A binder for this site on FlhE, a flagellar protein of Enterobacterales, has to fit its helices against strands and loops where hydrophobic side chains lie beside positive charges and exposed backbone. Covering the greasy parts also takes water away from their polar neighbours. All structures and binding effects described here are computed predictions, not measurements.

Target sequence: MILPKLTAISLLLSPLLACAASGGGWNGYSVGGTLHMGKQELVSRPLQPNLPPHGRIHRIAWQITLLRPQPAGLKIKLCSQQRCLPLSSLSGRLEVHNTFLARGPFYFVYYVGTPGRLSNPMTVVKNELSITYKFE

Starting binder, a three-helix minibinder of 71 residues: SERERQLEFGARVLAEFVALGESGPAAKELIRLVRQMYAAFDRGDREEFARLFERFERDARALEAALRARQ

Predicted starting complex, target first:
């Protein structure tokens, strides 16, 4: 009287060890800050994963949360490694082949061309970023 | 002005919750309240602004207390 039910289970676990990811993803968010002055840049706190991956980004997704409606003429860019990508909206998705290294750090830059102190300061309470990347 | 100081307070409290990693329904509601306070301020609705600020203070203190109890 032998228990035949145990032999098949160990074989089903082995294939999971053979799978290597060809890429991955990470996401994060930070406080963006408050823009008080036109013709000056507001730079968000940087976003970077705890274990920065090796690879080049494939896709980004972002969402920016403001406390007021966006001011006219707001310019937004996502920057890393001394390069910047302009963003045309407060949220969206883009394919960005080989523009950035996936490890970051990334940060958002906000700018309004109006000179002087803004009558309605812009507060970015949160900027969220999701990155998809491929290994080299 | 006092309402401007209250808006600045609301923005600072929100930033603290975001920095602590709080992103649940209570934090989203606080963001909504501060947005409504800005809108009421911009149209000069002092009564609605006062009601919104009272709610904001109450709900922010409740969230802070709930987070402290989880330590």
């Amino acid at each position: 009287m032998i228990l035949p039910k145990l032999t098949a289970i160990s074989l089903l676990l082995s294939p999971l060890l053979a799978c290597a990811a060809s890429g991955g993803g990470w996401n994060g968010y930070s406080v963006g800050g408050t823009l008080h002055m036109g013709k000056q840049e507001l730079v968000s706190r940087p976003l970077q994963p705890n274990l920065p991956p090796h690879g080049r980004i494939h896709r980004i997704a972002w969402q920016i949360t403001l406390l007021r409606p966006q001011p006219a003429g707001l310019k937004i860019k996502l920057c890393s490694q001394q390069r910047c990508l302009p963003l045309s909206s407060l949220s969206g998705r883009l394919e960005v082949h080989n523009t950035f290294l996936a490890r970051g750090p990334f940060y958002f830059v906000y700018y309004v061309g109006t000179p002087g102190r803004l009558s309605n300061p812009m507060t970015v309470v949160k900027n969220e970023l999701s990155i998809t990347y491929k290994f080299e | 002005s006092e309402r401007e100081r209250q808006l600045e307070f609301g923005a600072r409290v929100l930033a603290e919750f975001v920095a602590l990693g709080e992103s649940g329904p209570a934090a989203k509601e606080l963001i909504r309240l501060v947005r409504q306070m800005y809108a009421a301020f911009d149209r000069g609705d002092r009564e609605e602004f006062a009601r919104l600020f009272e709610r904001f203070e109450r709900d922010a203190r409740a969230l802070e207390a709930a987070l402290r109890a989880r330590q």

In the starting model, binder helix 1 lays Leu14, Ala15 and Val18 across target Tyr29, Val31, Leu67, Val125 and Lys126. Binder helix 2 brings Val34, Arg35, Tyr38 and Asp42 to the target stretch from Leu66 to Arg68. Each step makes one or more mutations in the template, meaning the best binder so far.

Step 1 is Ala19→Pro, at a helix 1 position that only grazes target Val31 and Arg45. Our calculations indicate that the mutation strongly disfavors complex formation. No reliable bound arrangement emerges, probably because proline lacks the amide hydrogen a helix needs and distorts the turn carrying binder Val18.

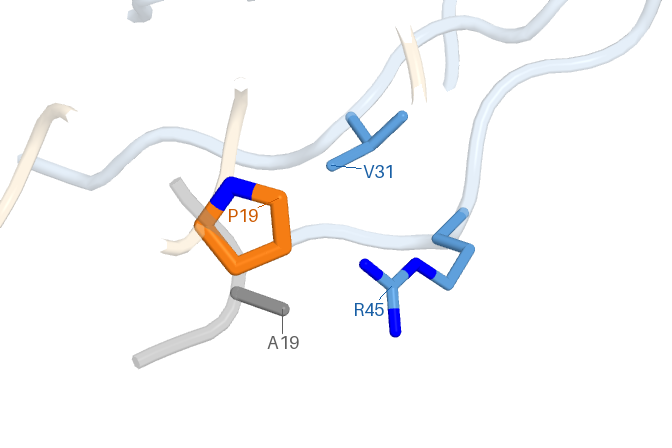
Ala19→Pro overlaid on the template's pose near target Val31 and Arg45, with the old side chain gray, the new one orange and target residues blue. The close-ups each come from a single predicted structure, whose polar contacts are dashed; the text follows the consensus of the predictions, so the two can differ.

Step 2 combines Ser1→Asp, Val18→Ala and Glu54→Arg. Of the original residues, only Val18 steadily touches the target, nestling against its Tyr29, Val31 and Lys126. Predicted affinity is sharply down, and the binder cannot be placed with confidence. Removing two methyl groups from a hydrophobic contact is the likeliest cause, though the other mutations may contribute.

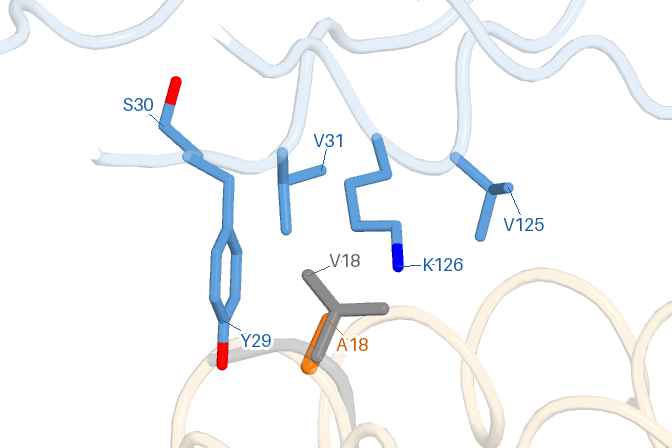
Val18→Ala overlaid on the template's pose, with target Tyr29, Val31 and Lys126.

Step 3 makes Leu14→Glu, Ala15→Glu and Arg35→Lys. Binder Leu14 rests on target Leu67 and Val125, and Ala15 on target Val31, while Arg35 lies against target Leu67 and hydrogen-bonds to the Leu66 backbone. With these mutations, contact with the target is expected to weaken greatly. The model finds no convincing complex, plausibly because two carboxylates would have to shed water to face hydrocarbon.

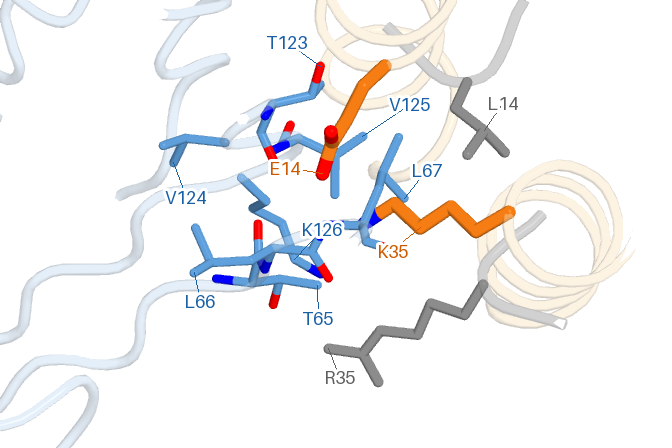
Arg35→Lys and Leu14→Glu overlaid on the template's pose, with target Leu66, Leu67 and Val125.

Step 4 brings Ala15→Leu, Arg35→Asp and Asp42→Glu. The old residues respectively touch target Val31, bond to the target Leu66 backbone and form a salt bridge with target Arg68. Under these mutations, predicted affinity moves far downward, leaving no dependable pose. Aspartate's short side chain cannot donate a hydrogen bond as arginine does, which is one possible cause among three changes.

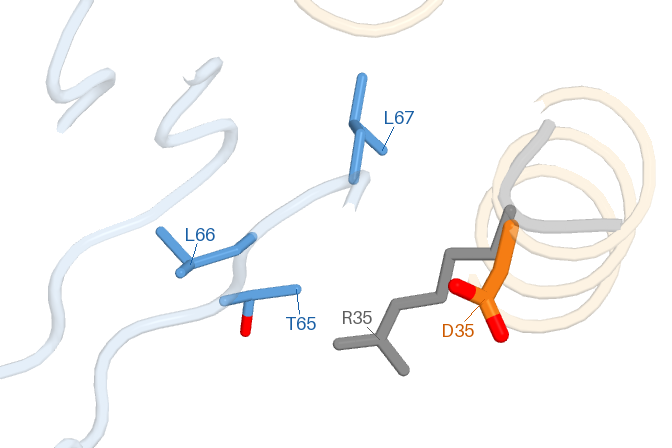
Arg35→Asp overlaid on the template's pose, with target Thr65, Leu66 and Leu67.

Step 5, Tyr38→Leu, replaces a helix 2 ring that lies against target Leu67 and Arg68. The calculations indicate that this heavily disfavors the complex, and the binder's placement becomes uncertain. Leucine is hydrophobic too, but its branched shape and lack of a polar tip may suit the target arginine poorly.

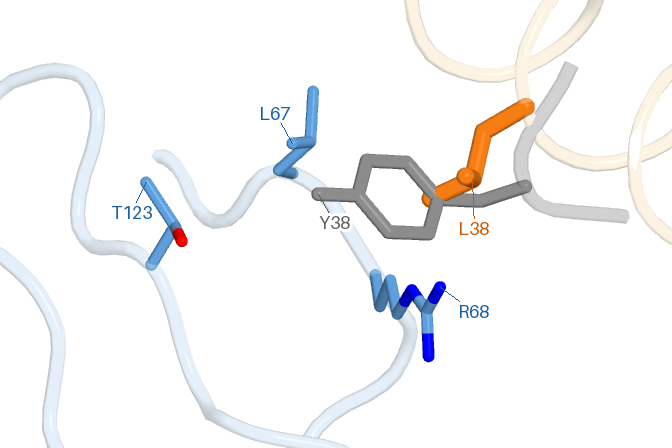
Tyr38→Leu with target Leu67, Arg68 and Thr123.

Step 6 joins Ala15→Glu, Ala19→Phe and Asp42→Glu. Both alanines sit by target Val31, Ala19 only marginally, and Asp42 pairs with target Arg68. The affinity prediction is down by a wide margin, with no trustworthy complex to inspect. A charge against valine, crowding by the new ring or an overlong salt-bridge partner could each be responsible.

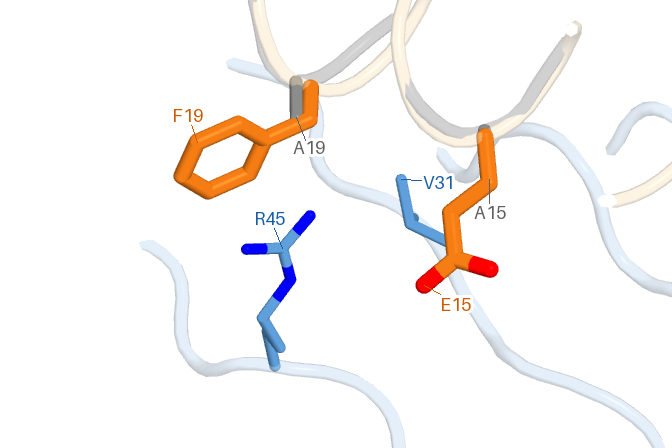
Ala15→Glu and Ala19→Phe overlaid on the template's pose, with target Val31 and Arg45.

Step 7 is Asp42→Asn alone, at the helix 2 partner of target Arg68. When it is applied, modelled contact with the target weakens severely, and no clear binding mode remains. Asparagine has nearly the shape of aspartate but no charge, which points to the salt bridge as an important anchor.

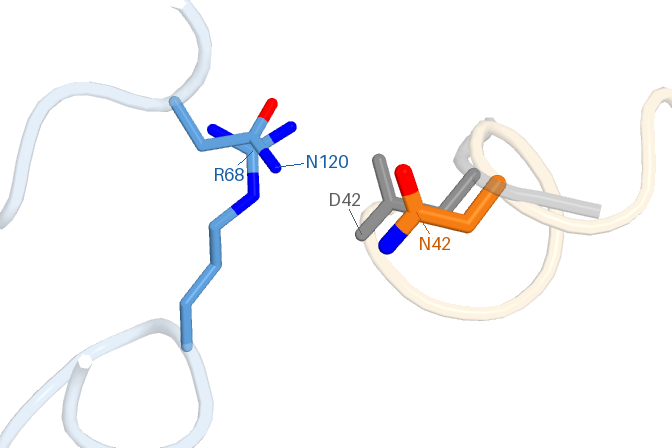
Asp42→Asn overlaid on the template's pose, with target Arg68 and Asn120.

Step 8 makes Ala15→Ser, Val18→Thr and Asp42→Phe, changing two residues that cover target Val31 and the one that pairs with target Arg68. Computed affinity drops steeply, and the binder has no settled position. Losing the charge may be enough, as in step 7, while hydroxyls on the hydrophobic face could add a penalty. The starting design remains the template.

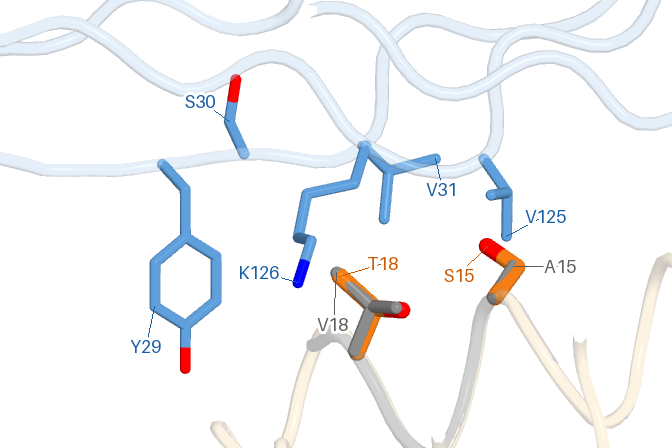
Val18→Thr and Ala15→Ser overlaid on the template's pose, with target Tyr29, Val31 and Lys126.

Step 9 puts Arg3→Glu, Ala11→Lys and Ala15→Phe into helix 1. Arg3 has no lasting target contact, Ala11 brushes target Leu67 and Thr123, and Ala15 touches target Val31. Our calculations indicate that the trio favors complex formation, and it becomes the template. Binder Phe15 spreads over target Val31, Gly33, Thr123 and Val125, Lys11 reaches target Leu67, and Glu3 stays clear. Glycine leaves room on a strand that a ring could fill, but the gain cannot be assigned to any one mutation.

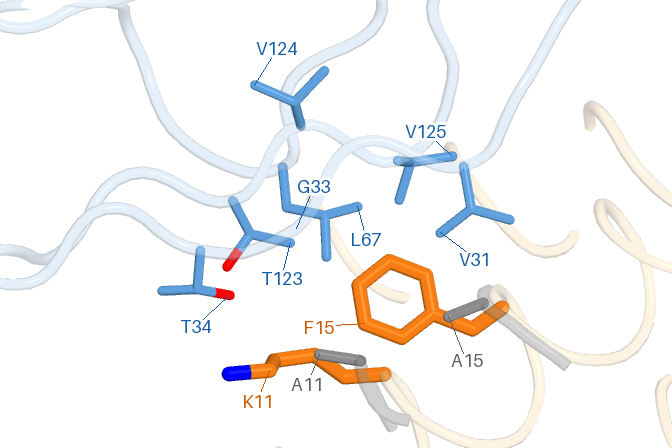
Ala15→Phe and Ala11→Lys with target Val31, Gly33, Leu67, Thr123 and Val125.

Step 10, Asp42→Gln, returns to the salt bridge with target Arg68. Predicted affinity is far down, and no credible pose is found. A second neutral amide thus behaves like the first, suggesting that the revised helix 1 cannot make up for the missing charge.

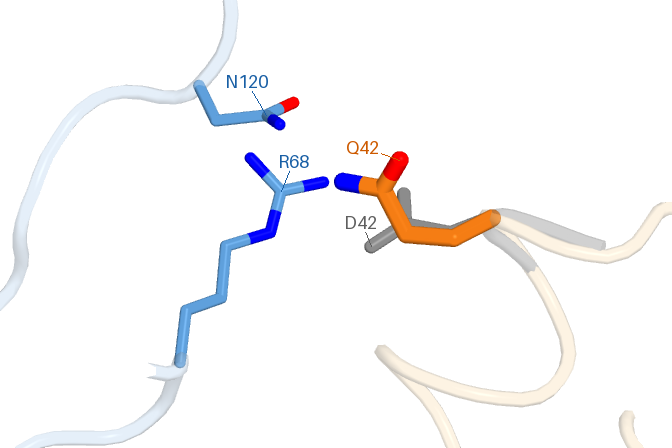
Asp42→Gln overlaid on the template's pose, with target Arg68 and Asn120.

Step 11 is Glu64→Asn, at a helix 3 position with no regular target partner. With this mutation, contact with the target is expected to persist about unchanged. The asparagine also stays out of the interface, which probably explains the indifference. The template keeps Glu64.

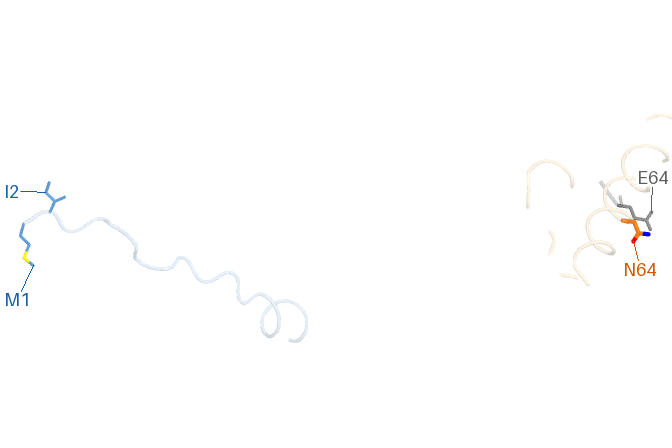
Glu64→Asn with target Met1 and Ile2.

Step 12 combines Phe15→Thr, Ile31→Leu and Arg35→Ala. In the template, Phe15 covers the patch around target Val31, Ile31 meets target Val125, and Arg35 engages target Leu66 and Leu67. Under these mutations, modelled affinity falls a long way and the complex is poorly defined. Shrinking side chains on both helices, including a hydrogen-bond donor, may remove too much at once.

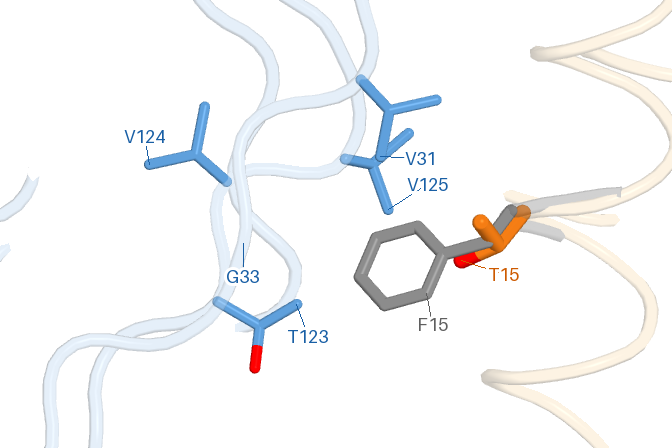
Phe15→Thr overlaid on the template's pose, with target Val31, Gly33, Thr123 and Val125.

Step 13, Tyr38→Trp, enlarges the ring resting on target Leu67 and Arg68. The calculations indicate that this strongly disfavors binding. Tryptophan touches the same two residues, so the contacts do not explain the loss. Its bulk or the missing hydroxyl may matter.

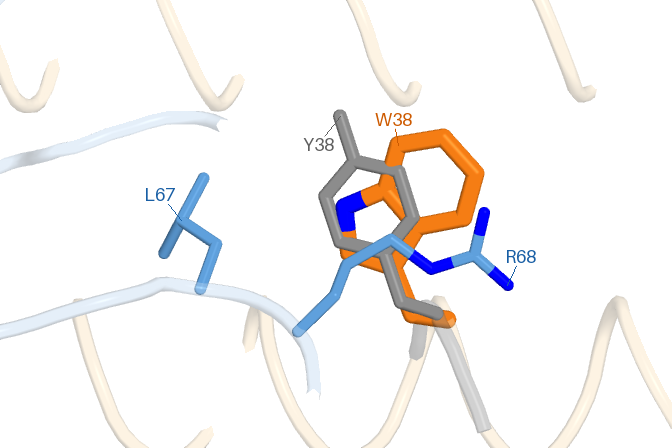
Tyr38→Trp with target Leu67 and Arg68.

Step 14, Tyr38→Gln, swaps that same ring on target Leu67 and Arg68 for a flexible amide. Predicted affinity is down. Gln38 holds only target Arg68, while binder Leu14 loses target Leu67 and binder Phe15 loses target Val125. A new backbone hydrogen bond from binder Glu22 to target Tyr29 apparently does not compensate. Tyrosine, which stays, may help seat both helices.

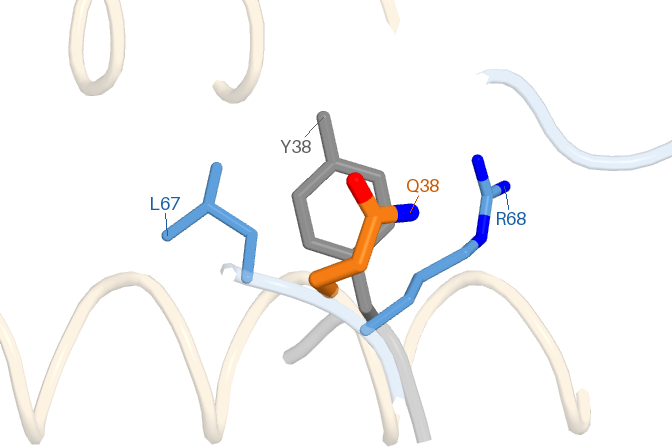
Tyr38→Gln with target Leu67 and Arg68.

Step 15 is Arg35→Gln, at the helix 2 residue that bonds to the backbone of target Leu66 and leans on target Leu67. When it is applied, contact with the target is predicted to strengthen greatly, and the variant becomes the template. Gln35 makes the same contacts, so they alone do not account for the gain. A shorter, neutral donor may form the bond at less cost in flexibility and desolvation, without bringing positive charge near target Arg68.

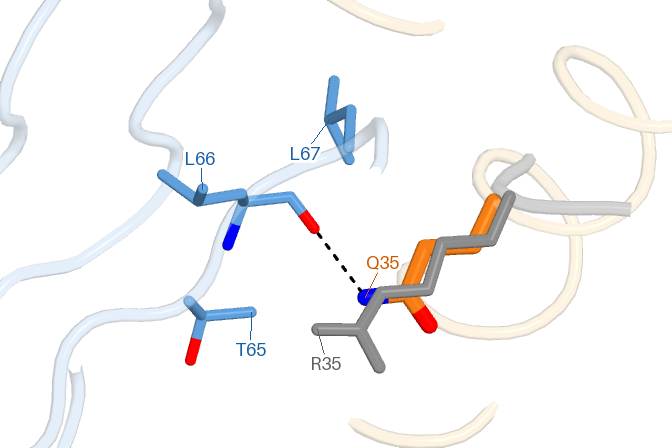
Arg35→Gln with target Thr65, Leu66 and Leu67.

Step 16, Phe15→His, alters the ring spanning target Val31, Gly33, Thr123 and Val125. Under this mutation, computed affinity hardly moves, and the template keeps Phe15. Histidine retains only target Val31, and binder Lys11 loses a hydrogen bond that it makes to target Thr34 in the template. A smaller flat ring seems sufficient, so phenylalanine's wider reach may be worth less than it appears.

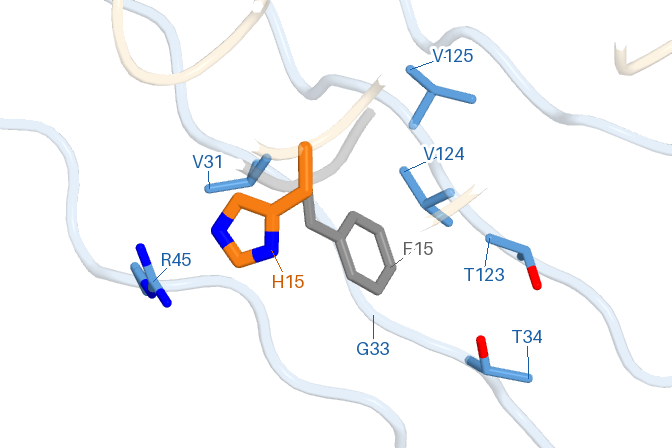
Phe15→His with target Val31, Gly33, Thr34, Thr123 and Val125.

Step 17 makes Leu14→His, Ile31→Phe and Tyr38→Trp, whose original side chains together cover target Leu67, Arg68 and Val125. Our calculations indicate that the set greatly disfavors complex formation, and they yield no reliable pose. Tryptophan was already costly alone, so little can be concluded about the other two rings, although they may crowd target Val125.

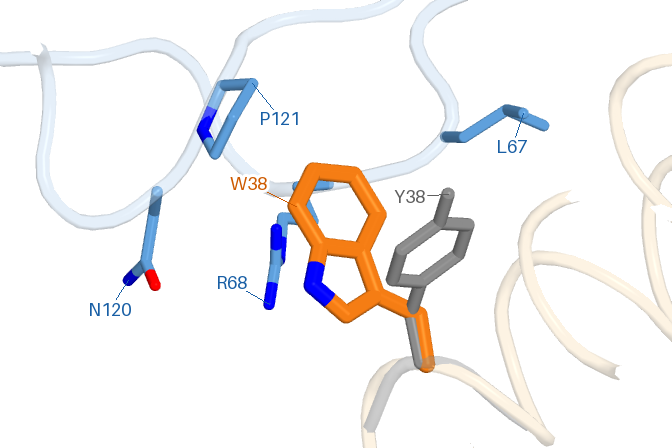
Tyr38→Trp overlaid on the template's pose, with target Leu67, Arg68, Asn120 and Pro121.

Step 18 is Gly21→Ile, in the loop after helix 1, where the binder backbone hydrogen-bonds to target Tyr29. The affinity prediction is down, and glycine stays. The bond survives, so the cause probably lies elsewhere. A β-branched residue may strain a turn that glycine adopts easily.

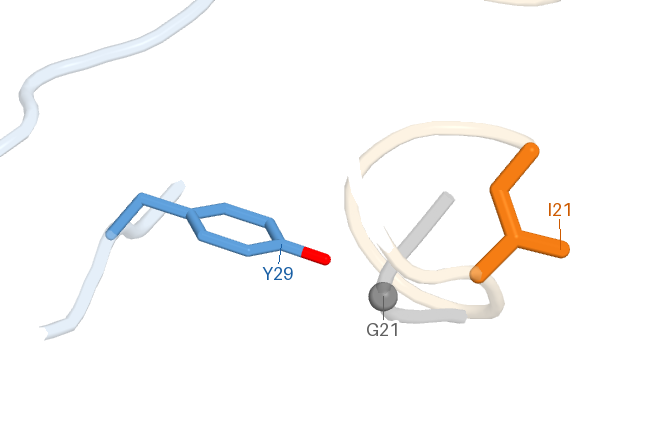
Gly21→Ile with target Tyr29.

Step 19, Ala27→Phe, changes a helix 2 residue with no consistent target contact. With it in place, binding is expected to strengthen, and the mutation is kept. Phe27 does not steadily touch the target either. However, binder Phe15 gains target Gly32 and binder Ile31 gains target Thr65, while binder Gly21 loses its bond to target Tyr29. The ring may act indirectly, by adjusting how the helices sit together.

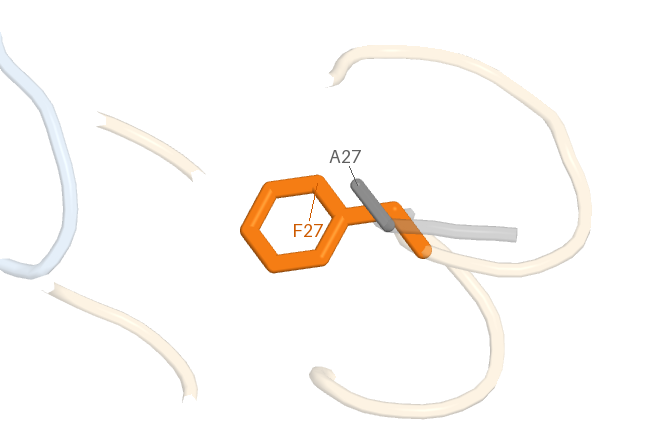
Ala27→Phe, with no target residue near enough to be drawn.

The best design overall carries Arg3→Glu, Ala11→Lys, Ala15→Phe, Ala27→Phe and Arg35→Gln. It is predicted to bind far better than the starting design, and its interface is modelled with confidence.

Final sequence: SEEERQLEFGKRVLFEFVALGESGPAFKELIRLVQQMYAAFDRGDREEFARLFERFERDARALEAALRARQ

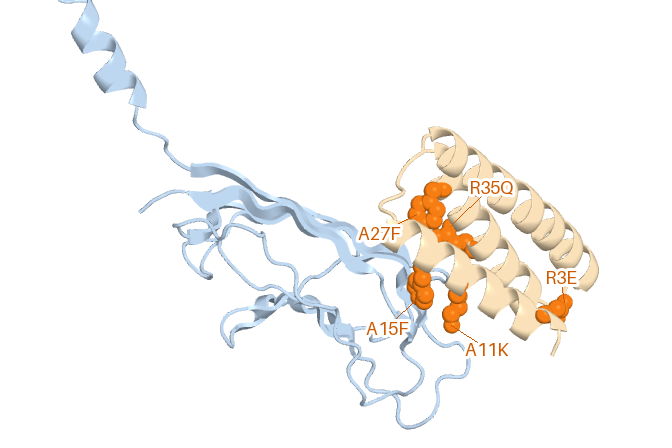
The whole final complex, with the target pale blue, the binder pale orange and side chains that differ from the start as orange spheres.

On helix 1, the predictions favor a largely hydrophobic face, with Leu14 on target Leu67 and Val125, Val18 among target Tyr29, Val31 and Lys126, and a flat ring, Phe or His, at position 15 over target Val31. Binder Lys11 adds packing and a hydrogen bond to target Thr34. Support for most of these comes from contacts and combined mutations, as does the caution against acids or small polar residues on this face.

The evidence is more direct on helix 2, where binder Ile31 and Val34 rest on target Thr65 and Leu67. Here the predictions favor neutral Gln at 35 for the target Leu66 backbone, Tyr at 38 against target Leu67 and Arg68, and negatively charged Asp at 42 for target Arg68. They also favor Gly21 in the binder's loop and Phe27 just outside the interface. The changes they argue against are proline at 19, isoleucine at 21, leucine, tryptophan or glutamine at 38, and loss of the charge at 42.